Designing a minibinder against a macro domain-containing protein

The starting design is a helical minibinder of 69 residues, and the modelling cannot say with confidence how it sits on its target, a macro domain-containing protein. Every structure and every effect on binding described here is computed, not measured.

The starting design: GLSREEVKARFMAAVRISERLRRRVFGDKSDAELEAFVDLAWDANGPERARALLEQIEADLERADREER

The target: MTSKVTDIFVFGSNLAGIHGAGAARFAVLHHGAIYGRGIGIQGRSYGIPTKGWKIETLPLEEISGYVERFKEFARSNPDWTFYITPIGCGLAGYKRPQIRPMFDGMPENCRFAETWEDADL

Backbone model:
């Protein structure tokens, strides 16, 4: 089987996998995200939790831990390309400068999606 | 509006129409796990938002079924 590049949509999720709005709903509709799965690879998407089991916004420290877990997963899958949305900057309410530094040191197969350039999130 | 149990019954009927689509959207979740997902949505979002979410999932399933025919 020849190696094939697969594009993975990385979105902010809740731990319960209730993908009801925003990037999570987009991931279900277009990228194979799975209802009831809150973290990790699902279809052609990857969930990074930014909200907990009761849809409460997670502290930045906890989100950072999930981002580190994502970076290790991406390093382990160099044949895939990960497109990272501004997780935590929609309904969870954080600003991009609070989130973007968490991705420092990400592997070469990760890209920031164009939505990071939007002024208002 | 519909009670939690009425919504759950309707949801379970919808996911049973196509095993292919059920697996695509919910993966390998058992019936019990799908019922728990309804309870979690209800408890986390409250009745009104849970009803809306589950109706949206039903519509997504029907659209996917139509497109695959």
């Amino acid at each position: 089987m020849t190696s094939k590049v697969t594009d993975i949509f990385v979105f902010g999720s809740n731990l319960a996998g209730i993908h009801g709005a925003g990037a999570a709903r987009f991931a279900v509709l277009h990228h194979g995200a799975i209802y009831g799965r809150g973290i990790g690879i699902q279809g052609r998407s990857y969930g990074i939790p930014t909200k907990g089991w009761k849809i409460e916004t997670l502290p930045l420290e906890e989100i950072s831990g999930y981002v580190e877990r994502f970076k290790e997963f991406a390093r382990s899958n160099p044949d895939w390309t990960f497109y990272i949305t501004p997780i935590g900057c929609g309904l969870a309410g954080y600003k991009r400068p609070q989130i973007r530094p968490m991705f420092d040191g990400m592997p070469e197969n990760c890209r920031f999606a164009e939505t990071w350039e939007d002024a208002d999130l | 509006g519909l009670s939690r149990e009425e919504v759950k019954a309707r949801f379970m009927a919808a996911v049973r129409i196509s095993e292919r689509l059920r697996r695509r959207v919910f993966g390998d979740k058992s019936d019990a796990e799908l019922e728990a997902f309804v309870d979690l949505a209800w408890d986390a979002n409250g009745p009104e938002r849970a009803r809306a979410l589950l109706e949206q999932i039903e519509a997504d399933l029907e659209r996917a079924d139509r497109e695959e025919r």

Each mutant is made from the baseline, meaning the best design so far, and is compared with it. The starting design is the first baseline.

The mutation L53Y puts a tyrosine in the binder's fourth helix, replacing a leucine whose contacts are unknown for want of a reliable pose. True or false: it would favor binding? True, by prediction, and this mutant becomes the baseline. The tyrosine lies against the target's I18, G20 and Y35 and hydrogen-bonds to the backbone of I18. A broad ring probably covers this patch better than leucine does, since a glycine leaves the target's backbone open to a flat partner.

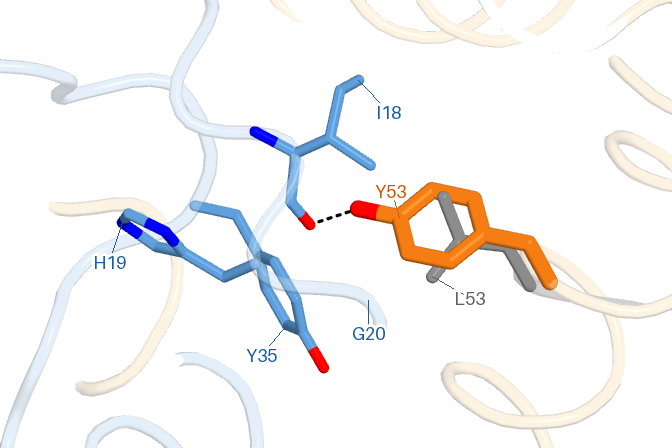
L53Y, with the old side chain in gray, the new one in orange and the target's I18, H19, G20 and Y35 in blue. Dashes in these pictures mark polar contacts in a single prediction; the text goes by what most predictions agree on, which may be fewer bonds.

In the binder's second helix, F26 rests on the target's Y35. Should we worry that F26L might wreck binding? Yes, binding is predicted to worsen, and the baseline stands. Leucine still touches Y35, and the binder's D60 gains a hydrogen bond to that tyrosine, but this apparently does not make up for losing an aromatic partner.

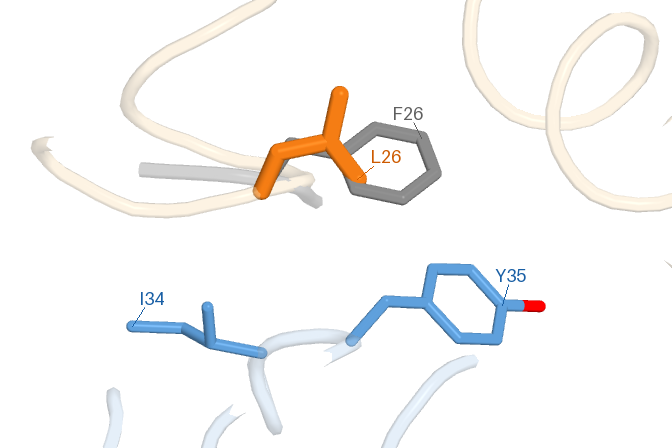
F26L beside the target's I34 and Y35.

Q56, in the binder's fourth helix, lies along the target's R25 and hydrogen-bonds to it. Would the Q56Y mutant bind less well than the baseline? Yes, it is predicted to bind far less well. It has no dependable pose from which to read new contacts. A bulky, rigid ring may be unable to meet the arginine as the flexible glutamine does.

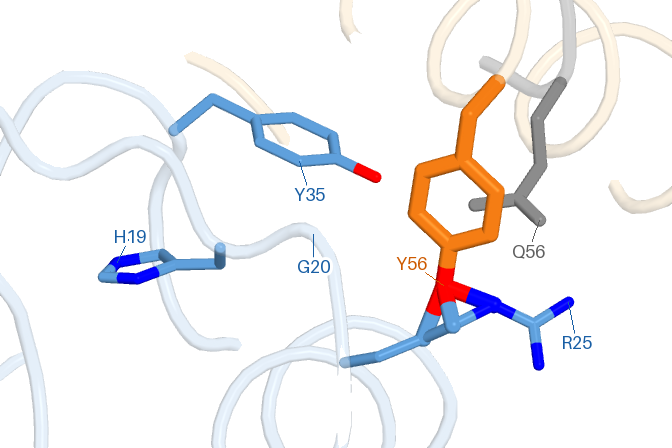
Q56Y with the target's H19, G20, R25 and Y35.

A41, in the binder's third helix, only grazes the target's I18. True or false: A41W would favor binding? False; it is predicted to disfavor binding strongly. The mutant cannot be placed reliably on the target. Tryptophan is the largest side chain, and the space beside I18 may simply be too small for it.

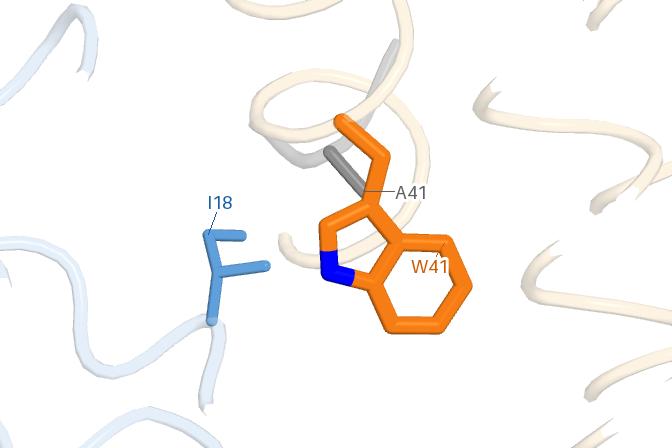
A41W, laid onto the baseline's pose, near the target's I18.

The binder's I57, in the fourth helix, sits against the target's Y35. Is there reason to fear that I57M harms binding? Yes, predicted binding is far worse, and no clear pose emerges. Both side chains are hydrophobic and similar in size, so the likely difference is shape: branched isoleucine offers a firmer surface than flexible methionine.

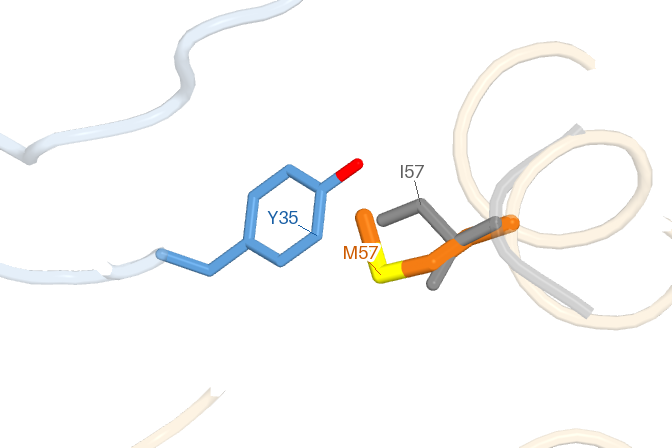
I57M, overlaid on the baseline's pose, with the target's Y35.

F26S puts a serine in place of the binder's ring that leans on the target's Y35. Would this mutant bind less well than the baseline? Yes, it is expected to bind less well. Its placement is uncertain, but a small polar side chain presumably cannot supply the nonpolar surface that phenylalanine presents to Y35.

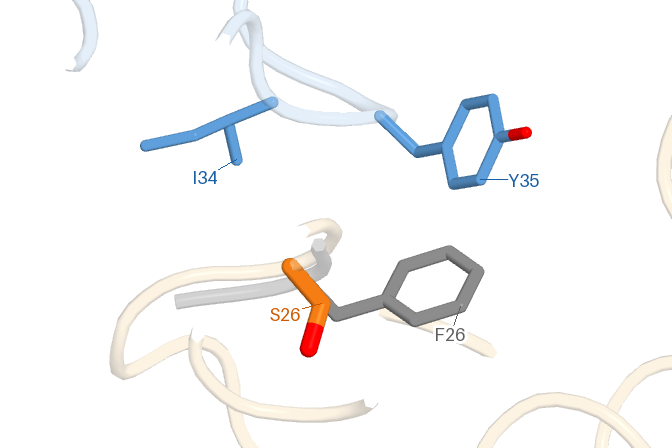
F26S next to the target's I34 and Y35.

A41G removes the methyl group with which the binder's alanine brushes the target's I18. True or false: this would favor binding? False; computed binding is far worse, and the pose is no longer trustworthy. So light a contact hardly explains so large a loss. Glycine tends to loosen helices, and it may unsettle the third helix here.

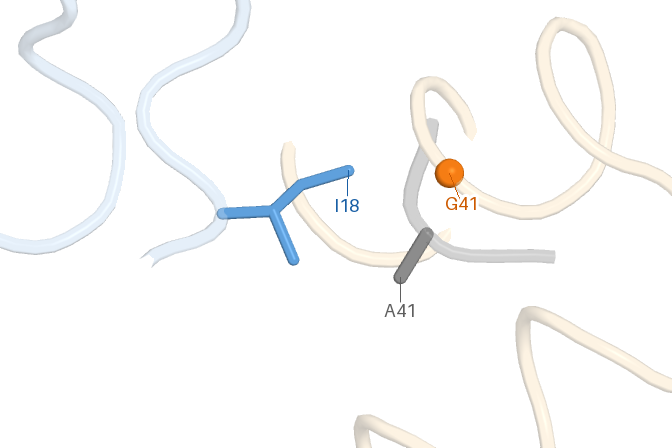
A41G alongside the target's I18.

A41E puts a glutamate at that same binder position, just within reach of the target's I18. Should we be concerned for binding? Yes, it is predicted to worsen greatly, and the mutant finds no convincing pose. A charge probably sits poorly beside a hydrophobic isoleucine. Taken with tryptophan and glycine, this suggests that the position needs something small that also supports a helix.

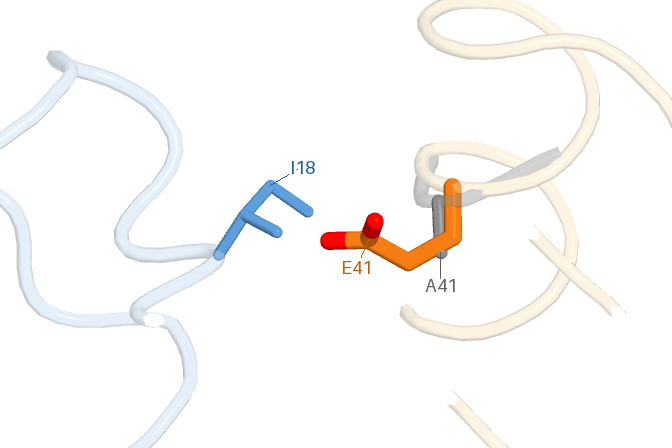
A41E, superimposed on the baseline's pose, near the target's I18.

Further along the binder's third helix, A44 nestles against the target's I55. Would the A44D mutant bind less well than the baseline? Yes, far less well in the prediction, with no reliable pose. Aspartate is costly to strip of water, and isoleucine offers it no polar side chain in return, which may account for the loss.

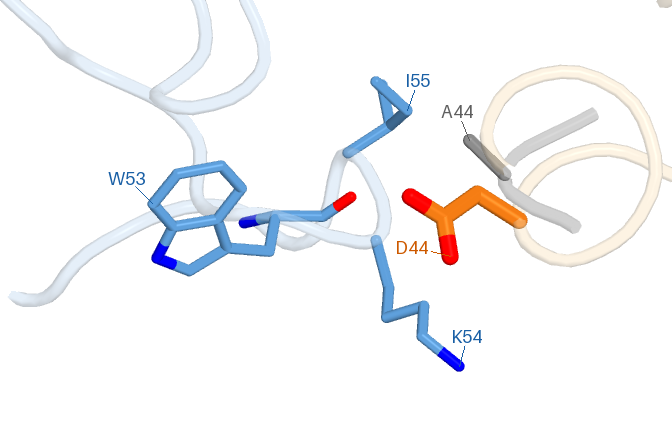
A44D, laid onto the baseline's pose, with the target's W53, K54 and I55.

The binder's Y53 covers the target's I18, G20 and Y35 and hydrogen-bonds to the backbone of I18. True or false: Y53F, which removes its hydroxyl, would favor binding? True; predicted binding is far better, and this mutant is the new baseline. Phenylalanine touches the same target residues without the hydrogen bond. The ring therefore seems to be what matters, and the hydroxyl may cost more to bury, or to fit, than its bond repays.

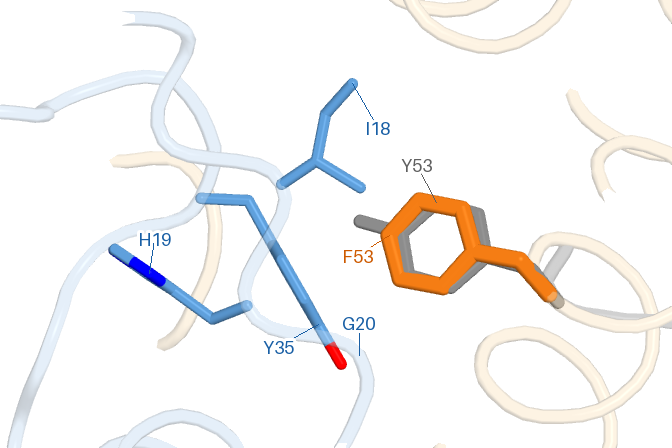
Y53F among the target's I18, H19, G20 and Y35.

V25, in the binder's second helix, contacts the target's V28 and Y35, and its backbone hydrogen-bonds to that of Y35. Should we worry about V25M? Yes, modelled binding worsens, so valine stays. Methionine keeps the backbone bond and the contact with Y35 but loses V28. Its flexible chain may settle less well on this hydrophobic patch.

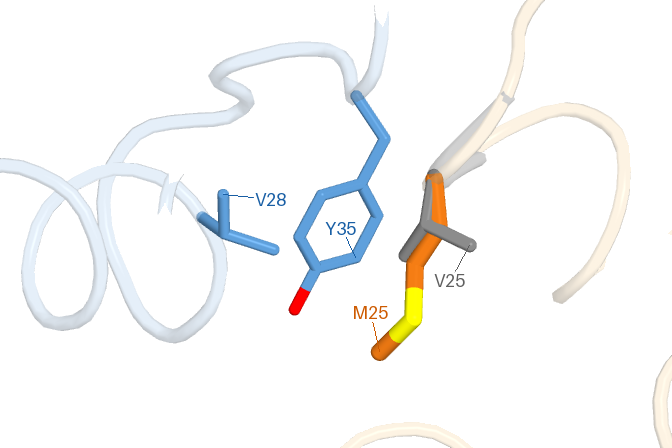
V25M with the target's V28 and Y35.

In this baseline, the binder's Q56 rests on the target's R25 and hydrogen-bonds both to it and to the backbone of the target's G20. Would the Q56E mutant bind less well? Yes, it is predicted to bind far less well. Glutamate stays against R25 and forms a salt bridge with it, but the bond to G20 disappears. Glutamine's amide can both donate and accept hydrogen bonds, whereas a carboxylate only accepts, so linking R25 and G20 may be worth more than pairing charges.

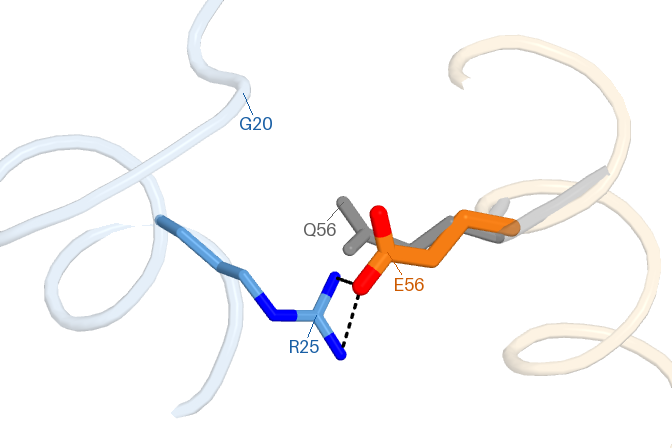
Q56E beside the target's G20 and R25.

F53V swaps the binder's ring over the target's I18, G20 and Y35 for a short, branched side chain. True or false: it would favor binding? False; predicted binding falls sharply, and the binder's placement becomes doubtful. Valine is probably too short to span the patch, in keeping with both aromatic residues faring better here than leucine.

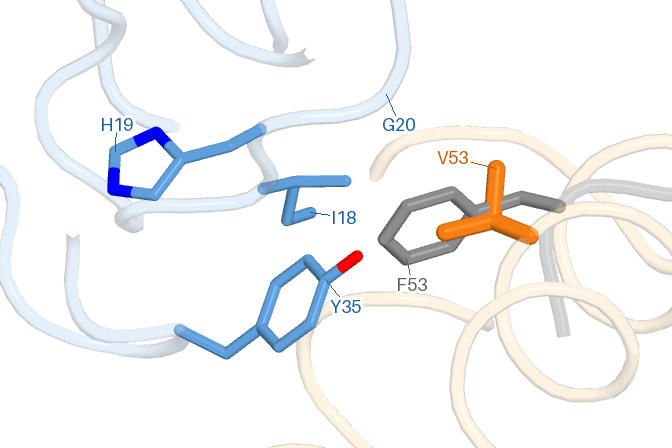
F53V with the target's I18, H19, G20 and Y35.

N45, in the binder's third helix, makes only glancing contact with the target's I18 and I55. Should we fear that N45L spoils binding? No, it is expected to enhance it, and the mutation joins F53 in the baseline. Leucine touches the same residues just as lightly, so the contacts do not explain the gain. It may help by favoring a helix more than asparagine does, or by better suiting these nonpolar neighbors.

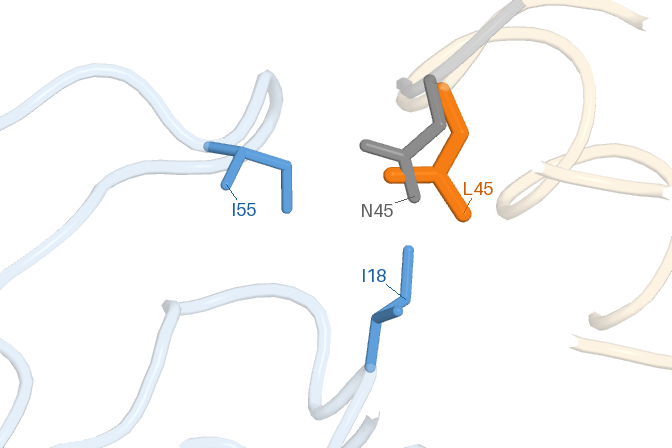
N45L near the target's I18 and I55.

The binder's L54, in the fourth helix, has no consistent contact with the target. Would the L54F mutant bind less well than the baseline? No, it is predicted to bind about as well, and it is not carried forward. Phenylalanine does not engage the target either, although the binder's A41 now rests on the target's I18. The position probably tolerates the change because it lies outside the interface.

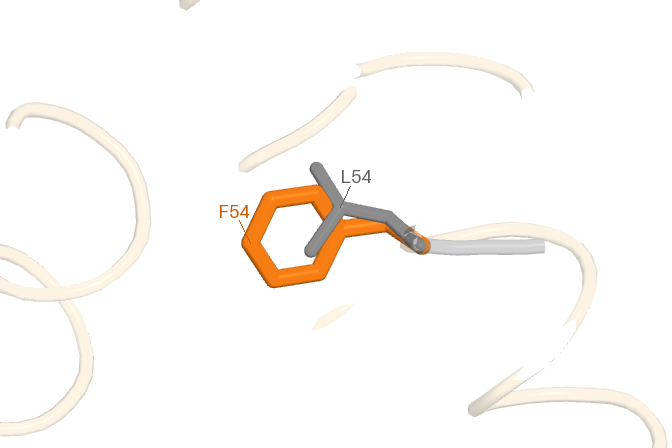
L54F, with no target residue close enough to be drawn.

The binder's V25 now touches the target's Y35 and shares a backbone hydrogen bond with it. True or false: V25W would favor binding? False; predicted binding is essentially unchanged, and the baseline keeps valine. Tryptophan preserves those interactions and reaches the target's V28 and L29, while the binder's D60 also meets L29. There seems to be room for a large residue here, but the added contacts bring no clear benefit.

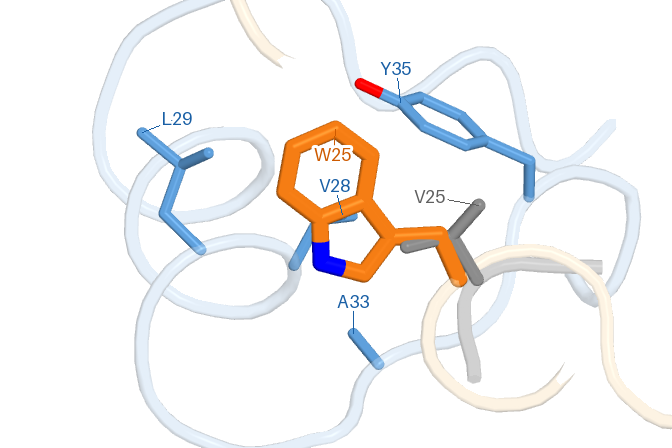
V25W with the target's V28, L29, A33 and Y35.

F26Y adds a hydroxyl to the binder's second-helix ring that lies against the target's Y35. Is that cause for worry? Yes, binding is predicted to weaken. The tyrosine still meets Y35, and the binder's D60 picks up a contact with the target's L29, so the contacts offer no clear reason. One possibility is that the hydroxyl is partly buried without a good partner.

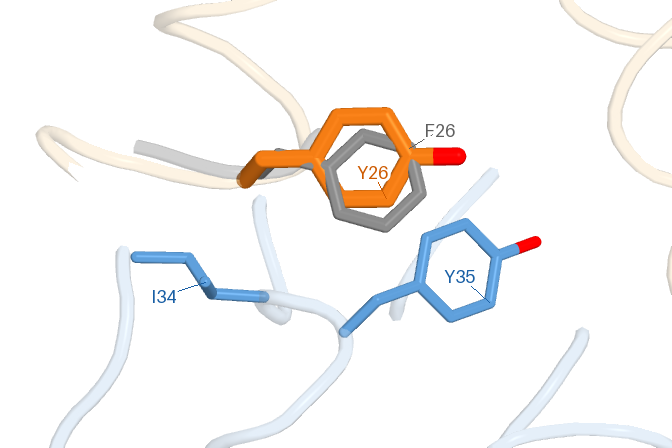
F26Y alongside the target's I34 and Y35.

From the binder's third helix, F37 presses on the target's Y35 and G36. Would the F37T mutant bind less well than the baseline? Yes, its computed binding is far poorer, and its pose is unresolved. Threonine is small, partly polar and less at home in a helix, so it likely leaves this stretch of the target's loop uncovered.

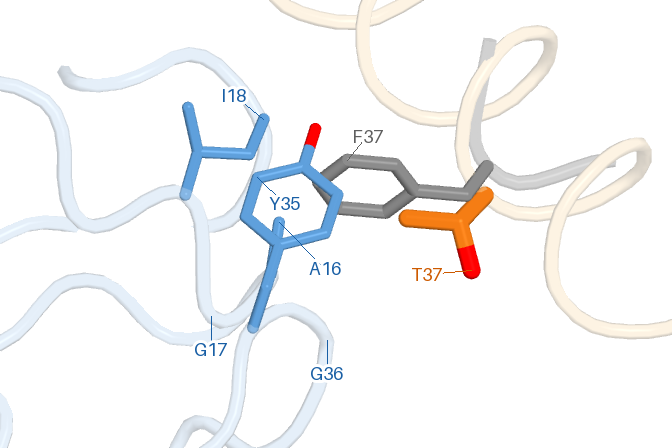
F37T with the target's A16, G17, I18, Y35 and G36.

I57W puts a large double ring where the binder's isoleucine meets the target's Y35. True or false: it would favor binding? False; it is predicted to disfavor binding heavily. Tryptophan still touches Y35, but contacts shift elsewhere. The binder's R24 hydrogen-bonds to the backbone of the target's L29, and the binder's L61 and A41 settle against the target's L29 and I18, respectively. Meanwhile the binder's Q56 no longer lies against the target's R25. The bulk may push the fourth helix out of position, and together with I57M this points to a need for isoleucine's compact shape.

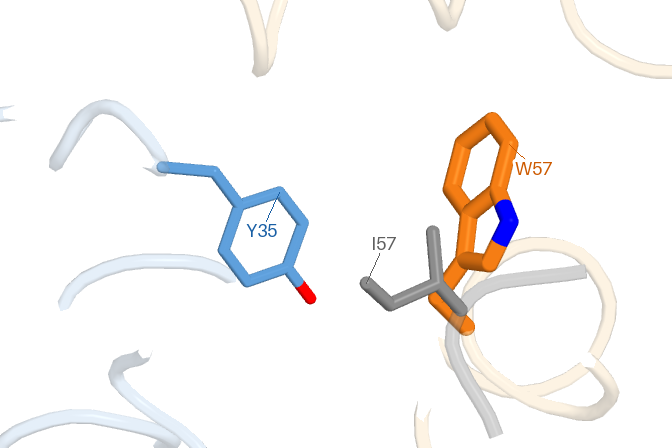
I57W beside the target's Y35.

The best design overall differs from the start by N45L and L53F, the latter reached by way of tyrosine. It is predicted to bind far better than the starting design, and its interface is modelled with confidence.

Its sequence: GLSREEVKARFMAAVRISERLRRRVFGDKSDAELEAFVDLAWDALGPERARAFLEQIEADLERADREER

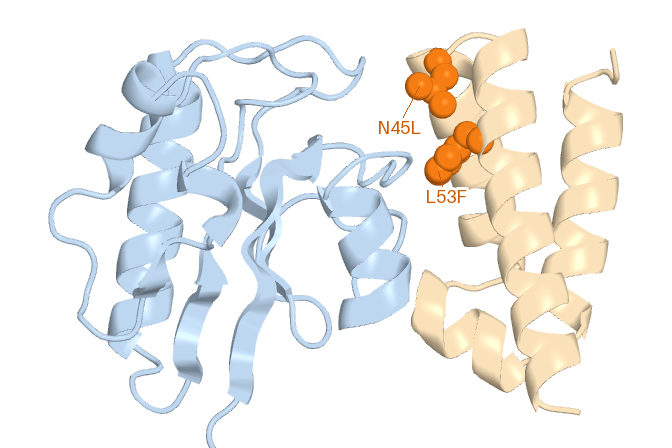
The whole final complex, with the target in pale blue, the binder in pale orange and the side chains changed by N45L and L53F as orange spheres.

What, then, does this target want from a binder? The predictions favor a close-fitting hydrophobic surround for the target's Y35, supplied by the binder's V25, F26, F37, F53 and I57, with the binder's V25 and K29 hydrogen-bonding to that tyrosine's backbone. Among the residues tried, they favor phenylalanine at binder positions 26, 37 and 53, the last also covering the target's I18 and G20, and isoleucine at 57. Position 25 accepts valine or tryptophan more readily than methionine.

On the polar side, the predictions favor the binder's Q56, which links the target's G20 backbone to R25, while the binder's D60 forms a salt bridge with that arginine. Along the binder's third helix they favor alanine at 41 and 44 and leucine at 45, near the target's I18 and I55. The binder's L40 rests on the target's A16 and W53, though like K29 and D60 it is untested by mutation.

The predictions argue against acidic residues at binder positions 41, 44 and 56, bulky rings at 41, 56 and 57, glycine at 41 and methionine at 57. They also argue against shrinking the interface phenylalanines or adding a hydroxyl to those at 26 and 53. In these models, a side chain that fits counts for more than an extra hydrogen bond, salt bridge or contact.